# Editing a minibinder against GyrI

The target is the DNA gyrase inhibitor GyrI from Fluviicoccus, possibly a single domain of it.

Target sequence: MIVELKERKPVTVACLRYTGPYGAGIEPFWRNTVYEWLREEGLLGRGRYGISLDNPGVTPPEQCRYDAGVEAPLGYFPTQNAHLTTLPGGLYAVTRFQGKPSQIGAVWQALLEAWLPDSGYRHAGSPPYEYVPPDAAFNPVTGEISCEICVPVVKC

Starting binder: SLEAAYSSKFLGLMFVAVDLALERYKRELIASGGLSREEIERRLRELAERMKARMREVYAEVPGISPESSREAVAEAEKNYRRIVQ

Modelled complex:
């Protein structure tokens, strides 16, 4: 696994919040609720963020929070139940993922449970996230998509 | 499991990327010039069908995702394709 330590600038994300188990409920949240909101707001095509506010390994499933959204345009005013959140700047452990959706869970587990404990870094406390750039494409031949897996860290 | 939770979570991001890929391909076909409207529509249909077939396979591989979710995602992709070609 290749992990890069990158200094990131702060990013303001316009997002909708999901509360509940991180399992199968988030797929229809993106597909129906978030997709429709992005389409109505003219925000389709912007960089997309999947922000994990809680660790499903330690937070009770019904209390887990997830923010789904896009890099907010300058001056964007949220509608419906949307809100703005700022992903802080600072040091991130970043893994570029390219694979099928079924494969990303093992990468997250390896990053958080194998790499991070032995890295000389610790979780900084702000949310980890998946970032899908505007030009990321689904590959219909392979079923693969790319993203960045980003975990905020501080040196131990 | 933690693996299953993150795989299920990411699947929704994939769905949005499928729709955006169809719109991007349409723009590329138009920008290339020299293609008739009929040829552009034919190529878009071909890609859309390939994407839907692959979506069925990808959804089936993710633990905890129901066959109903797969059918709903494919139906939504078809609806979006129809909007894109108009």
């Amino acid at each position: 696994m290749i992990v890069e330590l990158k200094e990131r600038k702060p990013v303001t994300v316009a997002c909708l919040r999901y509360t509940g188990p991180y399992g199968a409920g988030i797929e229809p949240f993106w597909r129906n609720t978030v997709y429709e909101w992005l389409r109505e707001e003219g925000l389709l095509g912007r960089g997309r963020y999947g922000i994990s506010l809680d660790n499903p390994g330690v937070t009770p499933p019904e209390q887990c929070r997830y923010d789904a959204g896009v890099e907010a345009p300058l001056g964007y005013f949220p509608t419906q139940n949307a809100h703005l959140t700022t992903l802080p700047g600072g040091l991130y452990a970043v893994t570029r993922f390219q694979g099928k959706p079924s494969q990303i869970g093992a990468v997250w587990q390896a990053l958080l449970e194998a790499w991070l404990p032995d890295s000389g870094y610790r979780h900084a406390g702000s949310p980890p996230y998946e970032y899908v750039p505007p030009d990321a494409a689904f590959n219909p031949v392979t079923g693969e998509i790319s993203c960045e897996i980003c975990v905020p860290v501080v040196k131990c | 499991s933690l693996e299953a939770a993150y795989s299920s979570k990411f699947l929704g991001l994939m769905f949005v990327a499928v729709d955006l890929a169809l719109e991007r391909y349409k723009r590329e076909l138009i920008a290339s010039g020299g293609l008739s409207r009929e040829e552009i529509e034919r190529r878009l249909r071909e890609l859309a069908e390939r994407m839907k077939a692959r979506m069925r396979e990808v959804y089936a591989e993710v633990p905890g995702i129901s066959p109903e979710s797969s059918r709903e995602a494919v139906a939504e992709a078809e609806k979006n394709y129809r909007r894109i070609v108009q």

Nothing here is measured: all structures and effects on binding are a model's predictions.

## Trial 1

Assessed L to R at position 13 with F to V at position 15; the binder is predicted to perform like the reference, the starting design. In the binder's first helix, R13 stays against target W30 and forms a salt bridge with E130, but leaves R48 and V132. Binder V15 keeps target R31 and adds Y35. Gains and losses may cancel, and neither edit is kept.

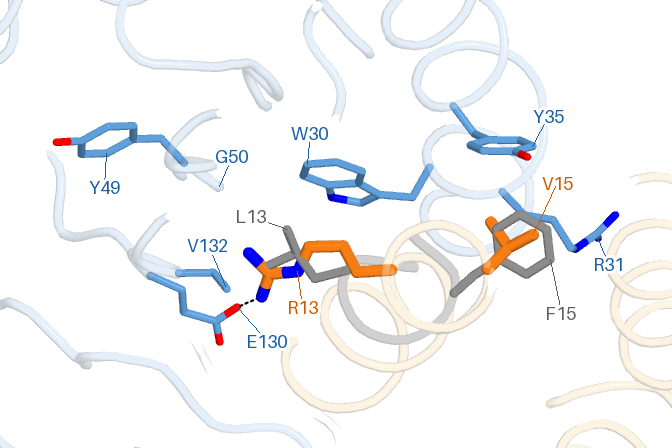
L to R at 13 and F to V at 15 near target W30, R31, Y35 and E130, with old side chains gray, new ones orange and target residues blue. Dashes in these pictures mark polar contacts in a single prediction; the text follows the consensus of the predictions, so the two can differ.

## Trial 2

Summary for E to K at position 3 with L to Y at position 13: a neutral change in predicted binding. Binder E3 lies against target G105, A106 and Q109, whereas K3 only grazes Q109. Binder Y13 hydrogen-bonds to target Y66 and E130, possibly offsetting that loss. The reference stands.

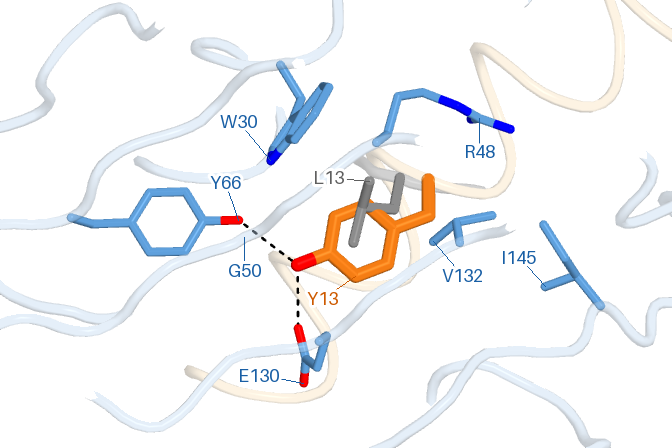
L to Y at 13, with target W30, Y66 and E130.

## Trial 3

Predicted affinity for the variant with F to L at position 10 and V to I at position 16 stays about the same. Binder L10 loses target E130 and C147 but still sits among F97, P101, I104 and I145, a greasy pocket that plausibly accepts either hydrophobe. Binder I16 adds target Y35 to its W30 and R48 contacts. Neither edit is kept.

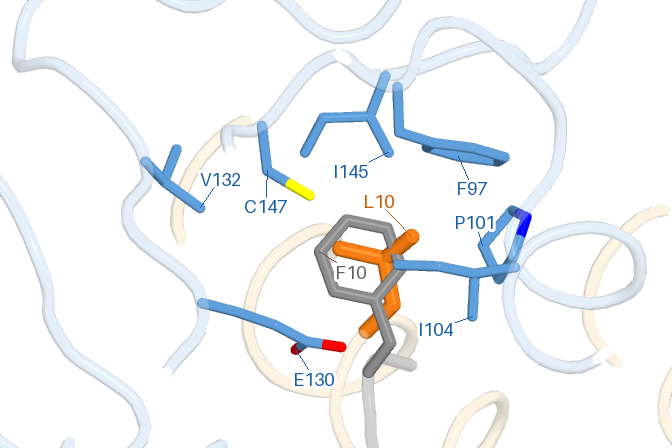
F to L at 10, with target F97, P101, I104 and I145.

## Trial 4

If the binder undergoes Y to M at position 6 and K to V at position 9, its complex is expected to form about as readily. Binder M6 keeps target W108 but loses P56. Binder V9 retains packing on target I26 and Y66 while giving up Y22, the S52 hydrogen bond and the E130 salt bridge. Those polar links may barely repay the cost of stripping water from lysine. The reference stands.

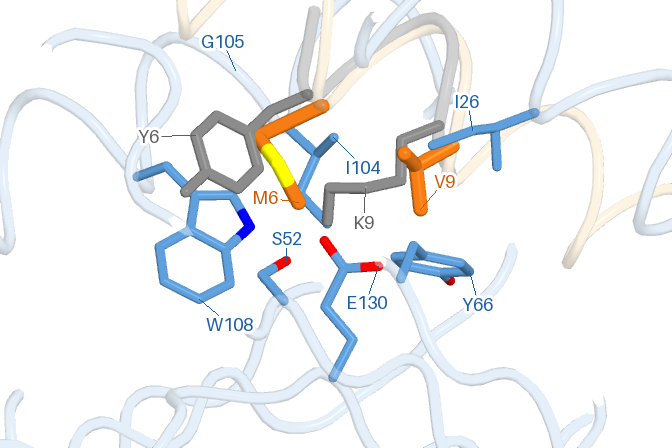
Y to M at 6 and K to V at 9, with target I26, Y66, W108 and E130.

## Trial 5

I'd call L to V at position 13 neutral for predicted binding. The shorter side chain loses target R48, E130 and V132 and touches only W30, which suggests that filling this site further is optional. The edit is dropped.

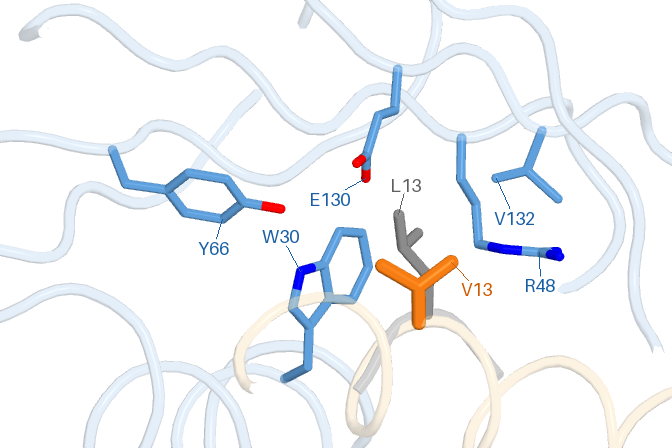
L to V at 13, with target W30, R48 and V132.

## Trial 6

As far as predicted binding goes, S to R at position 7 with E to A at position 72 is detrimental. Binder S7 hydrogen-bonds to the target backbone at P101, S102 and G105, a close fit suited to a small hydroxyl; R7 merely rests on S102. In the binder's third helix, A72 forfeits a salt bridge to target R31. Either loss could be responsible, and both edits are dropped.

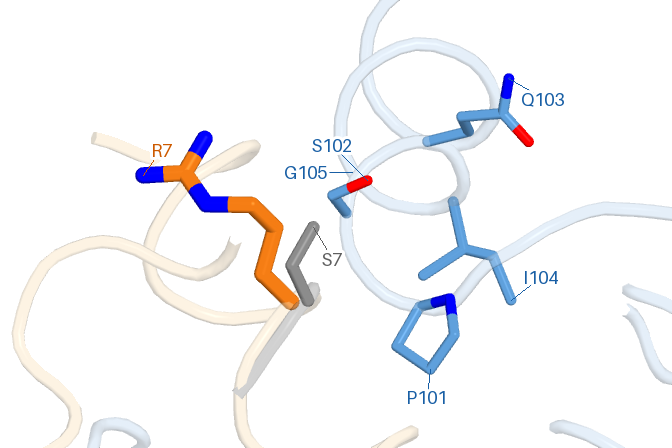
S to R at 7, with target P101, S102 and G105.

## Trial 7

Assessed F to L at position 10 with R to V at position 54; the binder is predicted to match the reference. Binder L10 sits as in trial 3. On the second helix, R54 lies along the target's F138 to G143 loop and hydrogen-bonds to its backbone, while V54 touches only P140. The contacts don't explain why this costs so little. The reference stands.

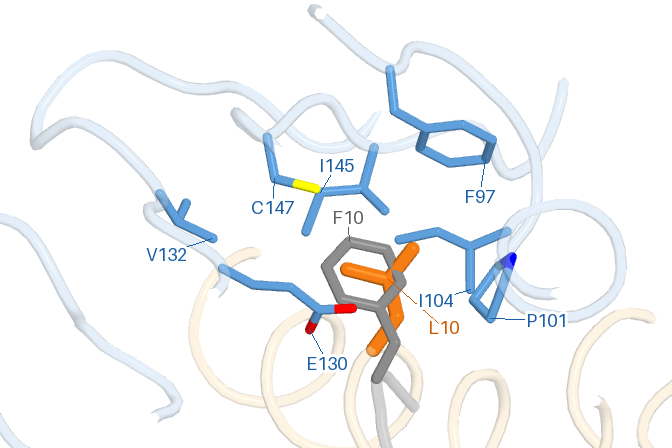
F to L at 10, with target F97, I104, I145 and C147.

## Trial 8

Summary for R to I at position 50: computed as a neutral change. Binder R50 only brushes target P140 and V141. I50 settles against P140 as binder R54 loses it, so one contact may simply replace another. The edit is dropped.

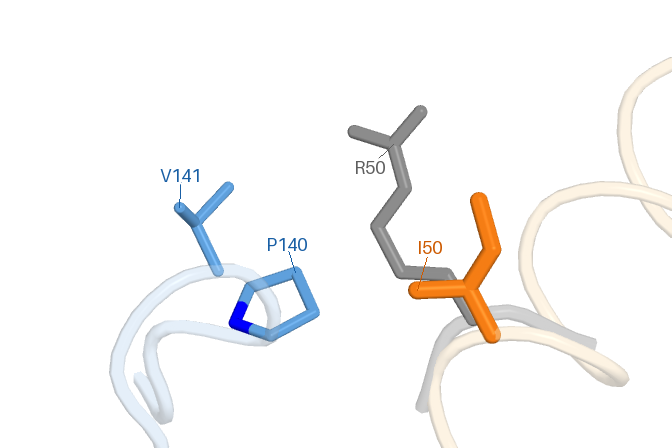
R to I at 50, with target P140 and V141.

## Trial 9

Predicted affinity for the variant with A to T at position 21 goes up. Binder A21, in the first helix, hardly reaches target F138, whereas T21 hydrogen-bonds to its backbone. A short hydroxyl side chain can secure a loop with little loss of its own freedom, which likely explains the gain. This variant becomes the reference.

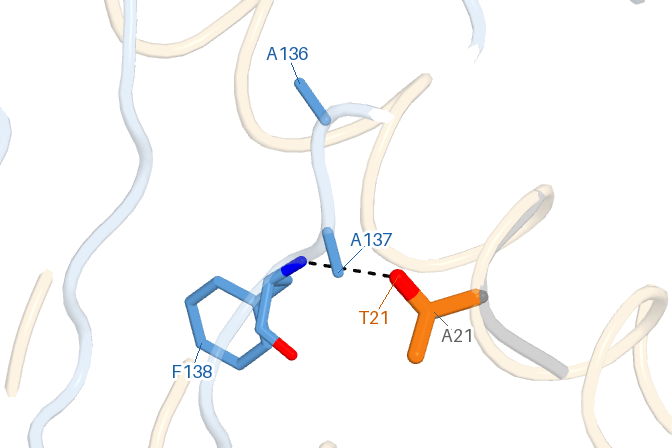
A to T at 21, with target A136, A137 and F138.

## Trial 10

If the binder undergoes L to N at position 13 and L to R at position 20, its complex is expected to form about as readily. Binder N13 keeps target W30, loses V132 and hydrogen-bonds to R48. Binder R20 still lies on target L44 and adds a bond to its backbone. Both sites seem to tolerate polar groups, but neither edit is kept.

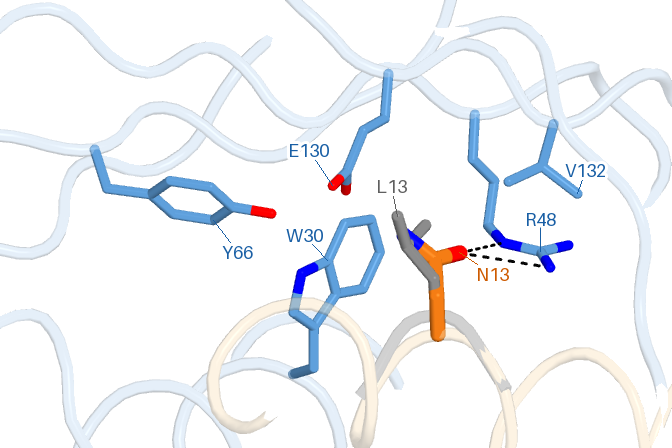
L to N at 13, with target W30, R48 and V132.

## Trial 11

I'd call S to L at position 7 with Y to N at position 59 a heavy loser for predicted binding. Binder L7 touches target P101 and S102, but its side chain cannot make serine's hydrogen bonds. On the second helix, Y59 packs against and hydrogen-bonds to target E27, while the shorter N59 finds no lasting partner. The blame cannot be divided, and both edits are dropped.

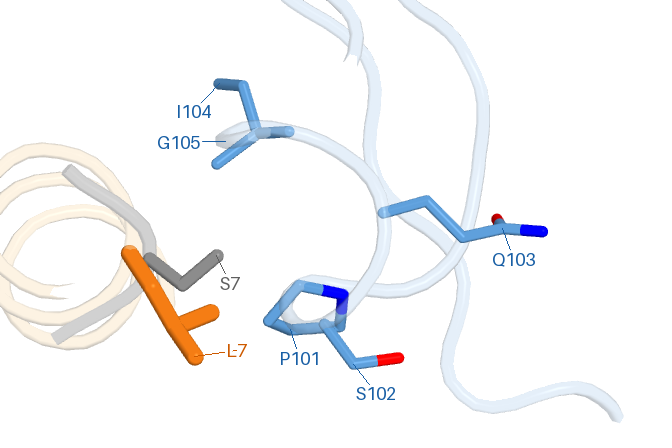
S to L at 7, with target P101, S102 and G105.

## Trial 12

As far as predicted binding goes, K to Q at position 9 is neutral. Binder Q9 stays on target I26 and Y66 but loses Y22 and the polar links to S52 and E130. As in trial 4, the charge looks dispensable. Binder S7 also loses its bonds to target S102 and G105, so those alone may not explain trials 6 and 11. The reference stands.

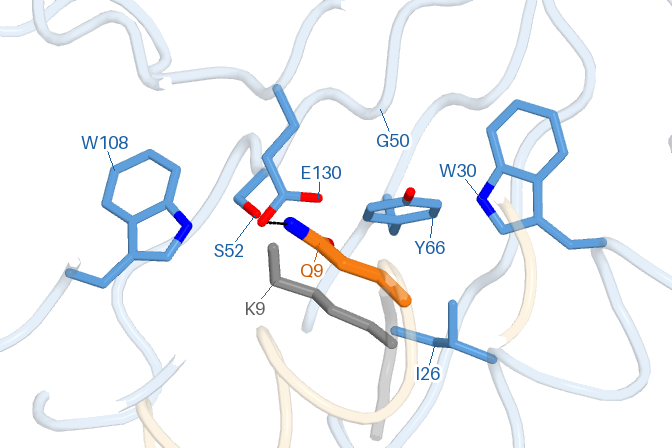
K to Q at 9, with target I26, S52, Y66 and E130.

## Trial 13

Assessed M to A at position 51; the binder is predicted to perform like the reference. Binder M51 rests on target F138, which A51 scarcely reaches. Neighboring binder R50 picks up target P140, perhaps compensating. The edit is dropped.

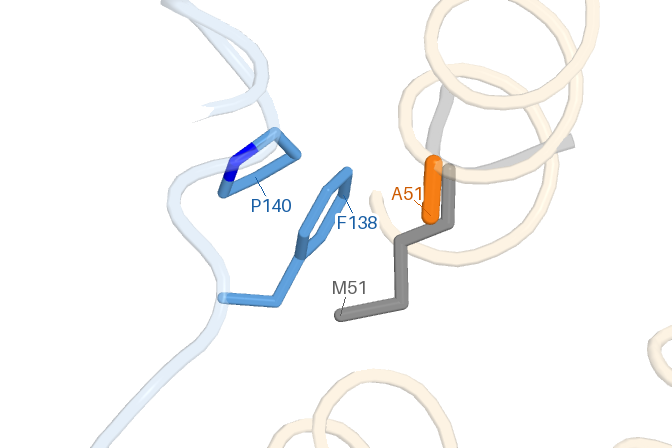
M to A at 51, with target F138 and P140.

## Trial 14

Summary for L to R at position 11 with E to Y at position 61: a large predicted setback. Binder R11 keeps leucine's contacts with target E27 and P101 and adds a salt bridge to E27. Binder Y61 loses glutamate's salt bridge to target K100 and hydrogen bond to S102. That loss, or a charge confined at position 11, could be the cause. Neither edit is kept.

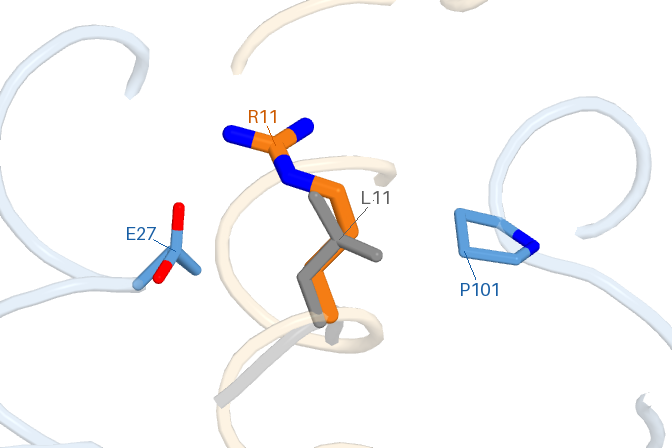
L to R at 11, with target E27 and P101.

## Trial 15

Predicted affinity for the variant with K to Q at position 9 and V to A at position 18 goes up. Binder Q9 again gives up target S52 and E130, but now hydrogen-bonds to the backbone of G23. Binder A18 touches target F138, as valine does. Since the glutamine alone is neutral in trial 12, the gain seems to need A18, by itself or in combination; a smaller, helix-favoring residue may seat the helix better. Both edits enter the reference.

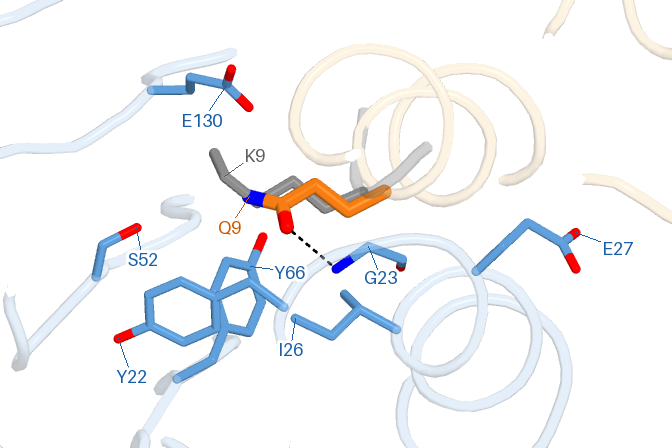
K to Q at 9, with target G23, I26 and E130.

## Trial 16

If the binder undergoes F to V at position 15 and D to E at position 19, its complex is expected to form less readily. Binder V15 still touches target R31, and E19 keeps aspartate's hydrogen bond to Y35. These contacts don't explain the decline, and V15 also appears in the neutral trial 1. Both edits are dropped.

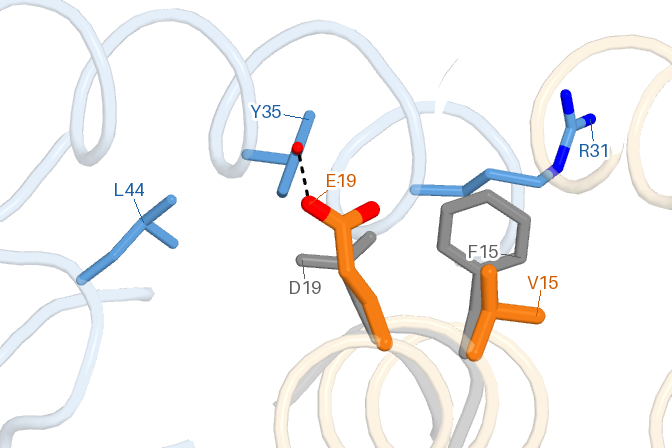
F to V at 15 and D to E at 19, with target R31 and Y35.

## Trial 17

I'd call L to K at position 13 with A to K at position 18 neutral for predicted binding. Binder K13 keeps target W30 and V132, reaches R48 and forms a salt bridge with E130, again without net benefit. Binder K18 still touches target F138, so smallness may not be essential there. The reference stands.

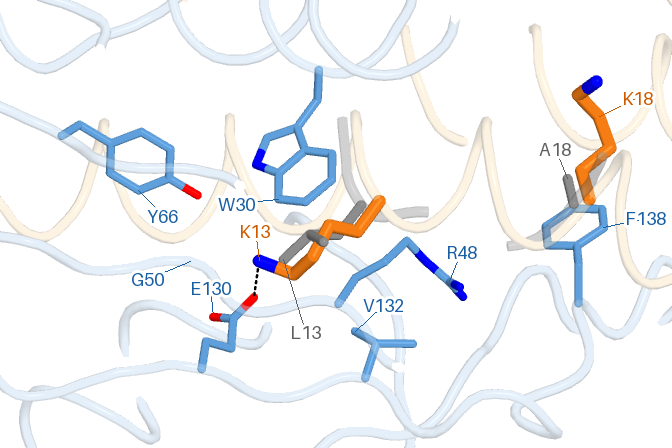
L to K at 13 and A to K at 18, with target W30, E130 and F138.

## Trial 18

As far as predicted binding goes, L to W at position 13 is strongly detrimental. Binder W13 keeps target W30 and V132 and adds Y49, E130, Y131 and C147, while binder S7 loses target S102. This site accepts even tyrosine in trial 2, so the bulkier, rigid double ring probably exceeds the space and displaces the helix. The edit is dropped.

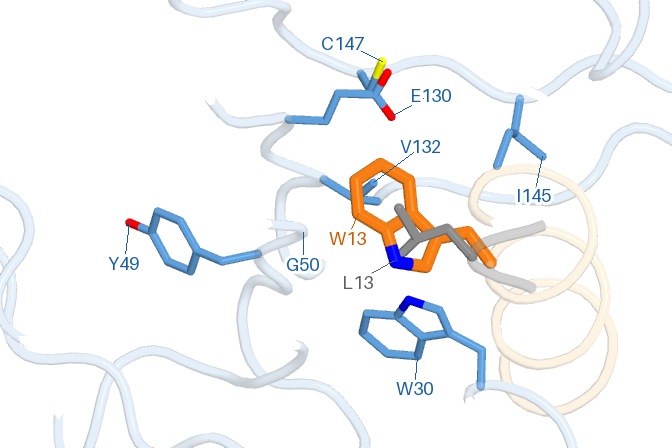
L to W at 13, with target W30, Y49, V132 and C147.

## The resulting design

The best design comes from trial 15 and carries K to Q at position 9, V to A at position 18 and A to T at position 21. It is predicted to bind far better than the start, with a confidently modelled interface.

Final binder: SLEAAYSSQFLGLMFVAADLTLERYKRELIASGGLSREEIERRLRELAERMKARMREVYAEVPGISPESSREAVAEAEKNYRRIVQ

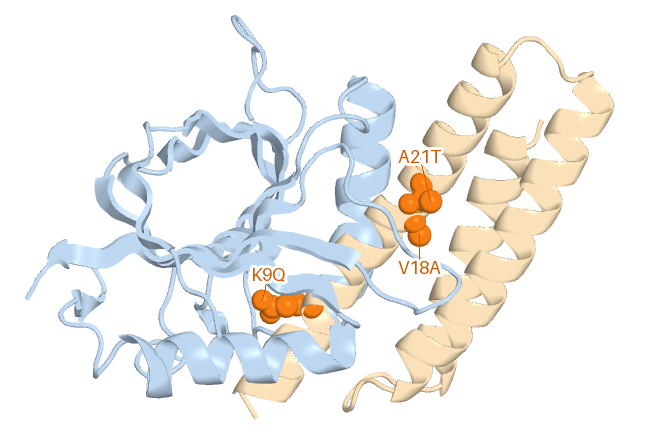
The final complex, with the target pale blue, the binder pale orange and the changed side chains as orange spheres.

## What GyrI wants from a binder

The binder's first helix carries most of the interface. The predictions favor a hydrophobe, F or L, at position 10 in the target's F97, I104 and I145 pocket. Beside target F138 they favor threonine at 21, bonded to the backbone, and alanine at 18, paired with glutamine at 9. Position 13, against target W30, accepts varied side chains, but tryptophan is best avoided.

They also favor keeping binder S7 by the target's P101 to G105 backbone, L11 on P101, F15 and E72 near R31, D19 at Y35, Y59 at E27 and E61 at K100. The evidence for these comes only from paired edits, so each one's share is uncertain. Extra contacts are not enough: no variant that adds a salt bridge to target E130 or E27 improves predicted binding.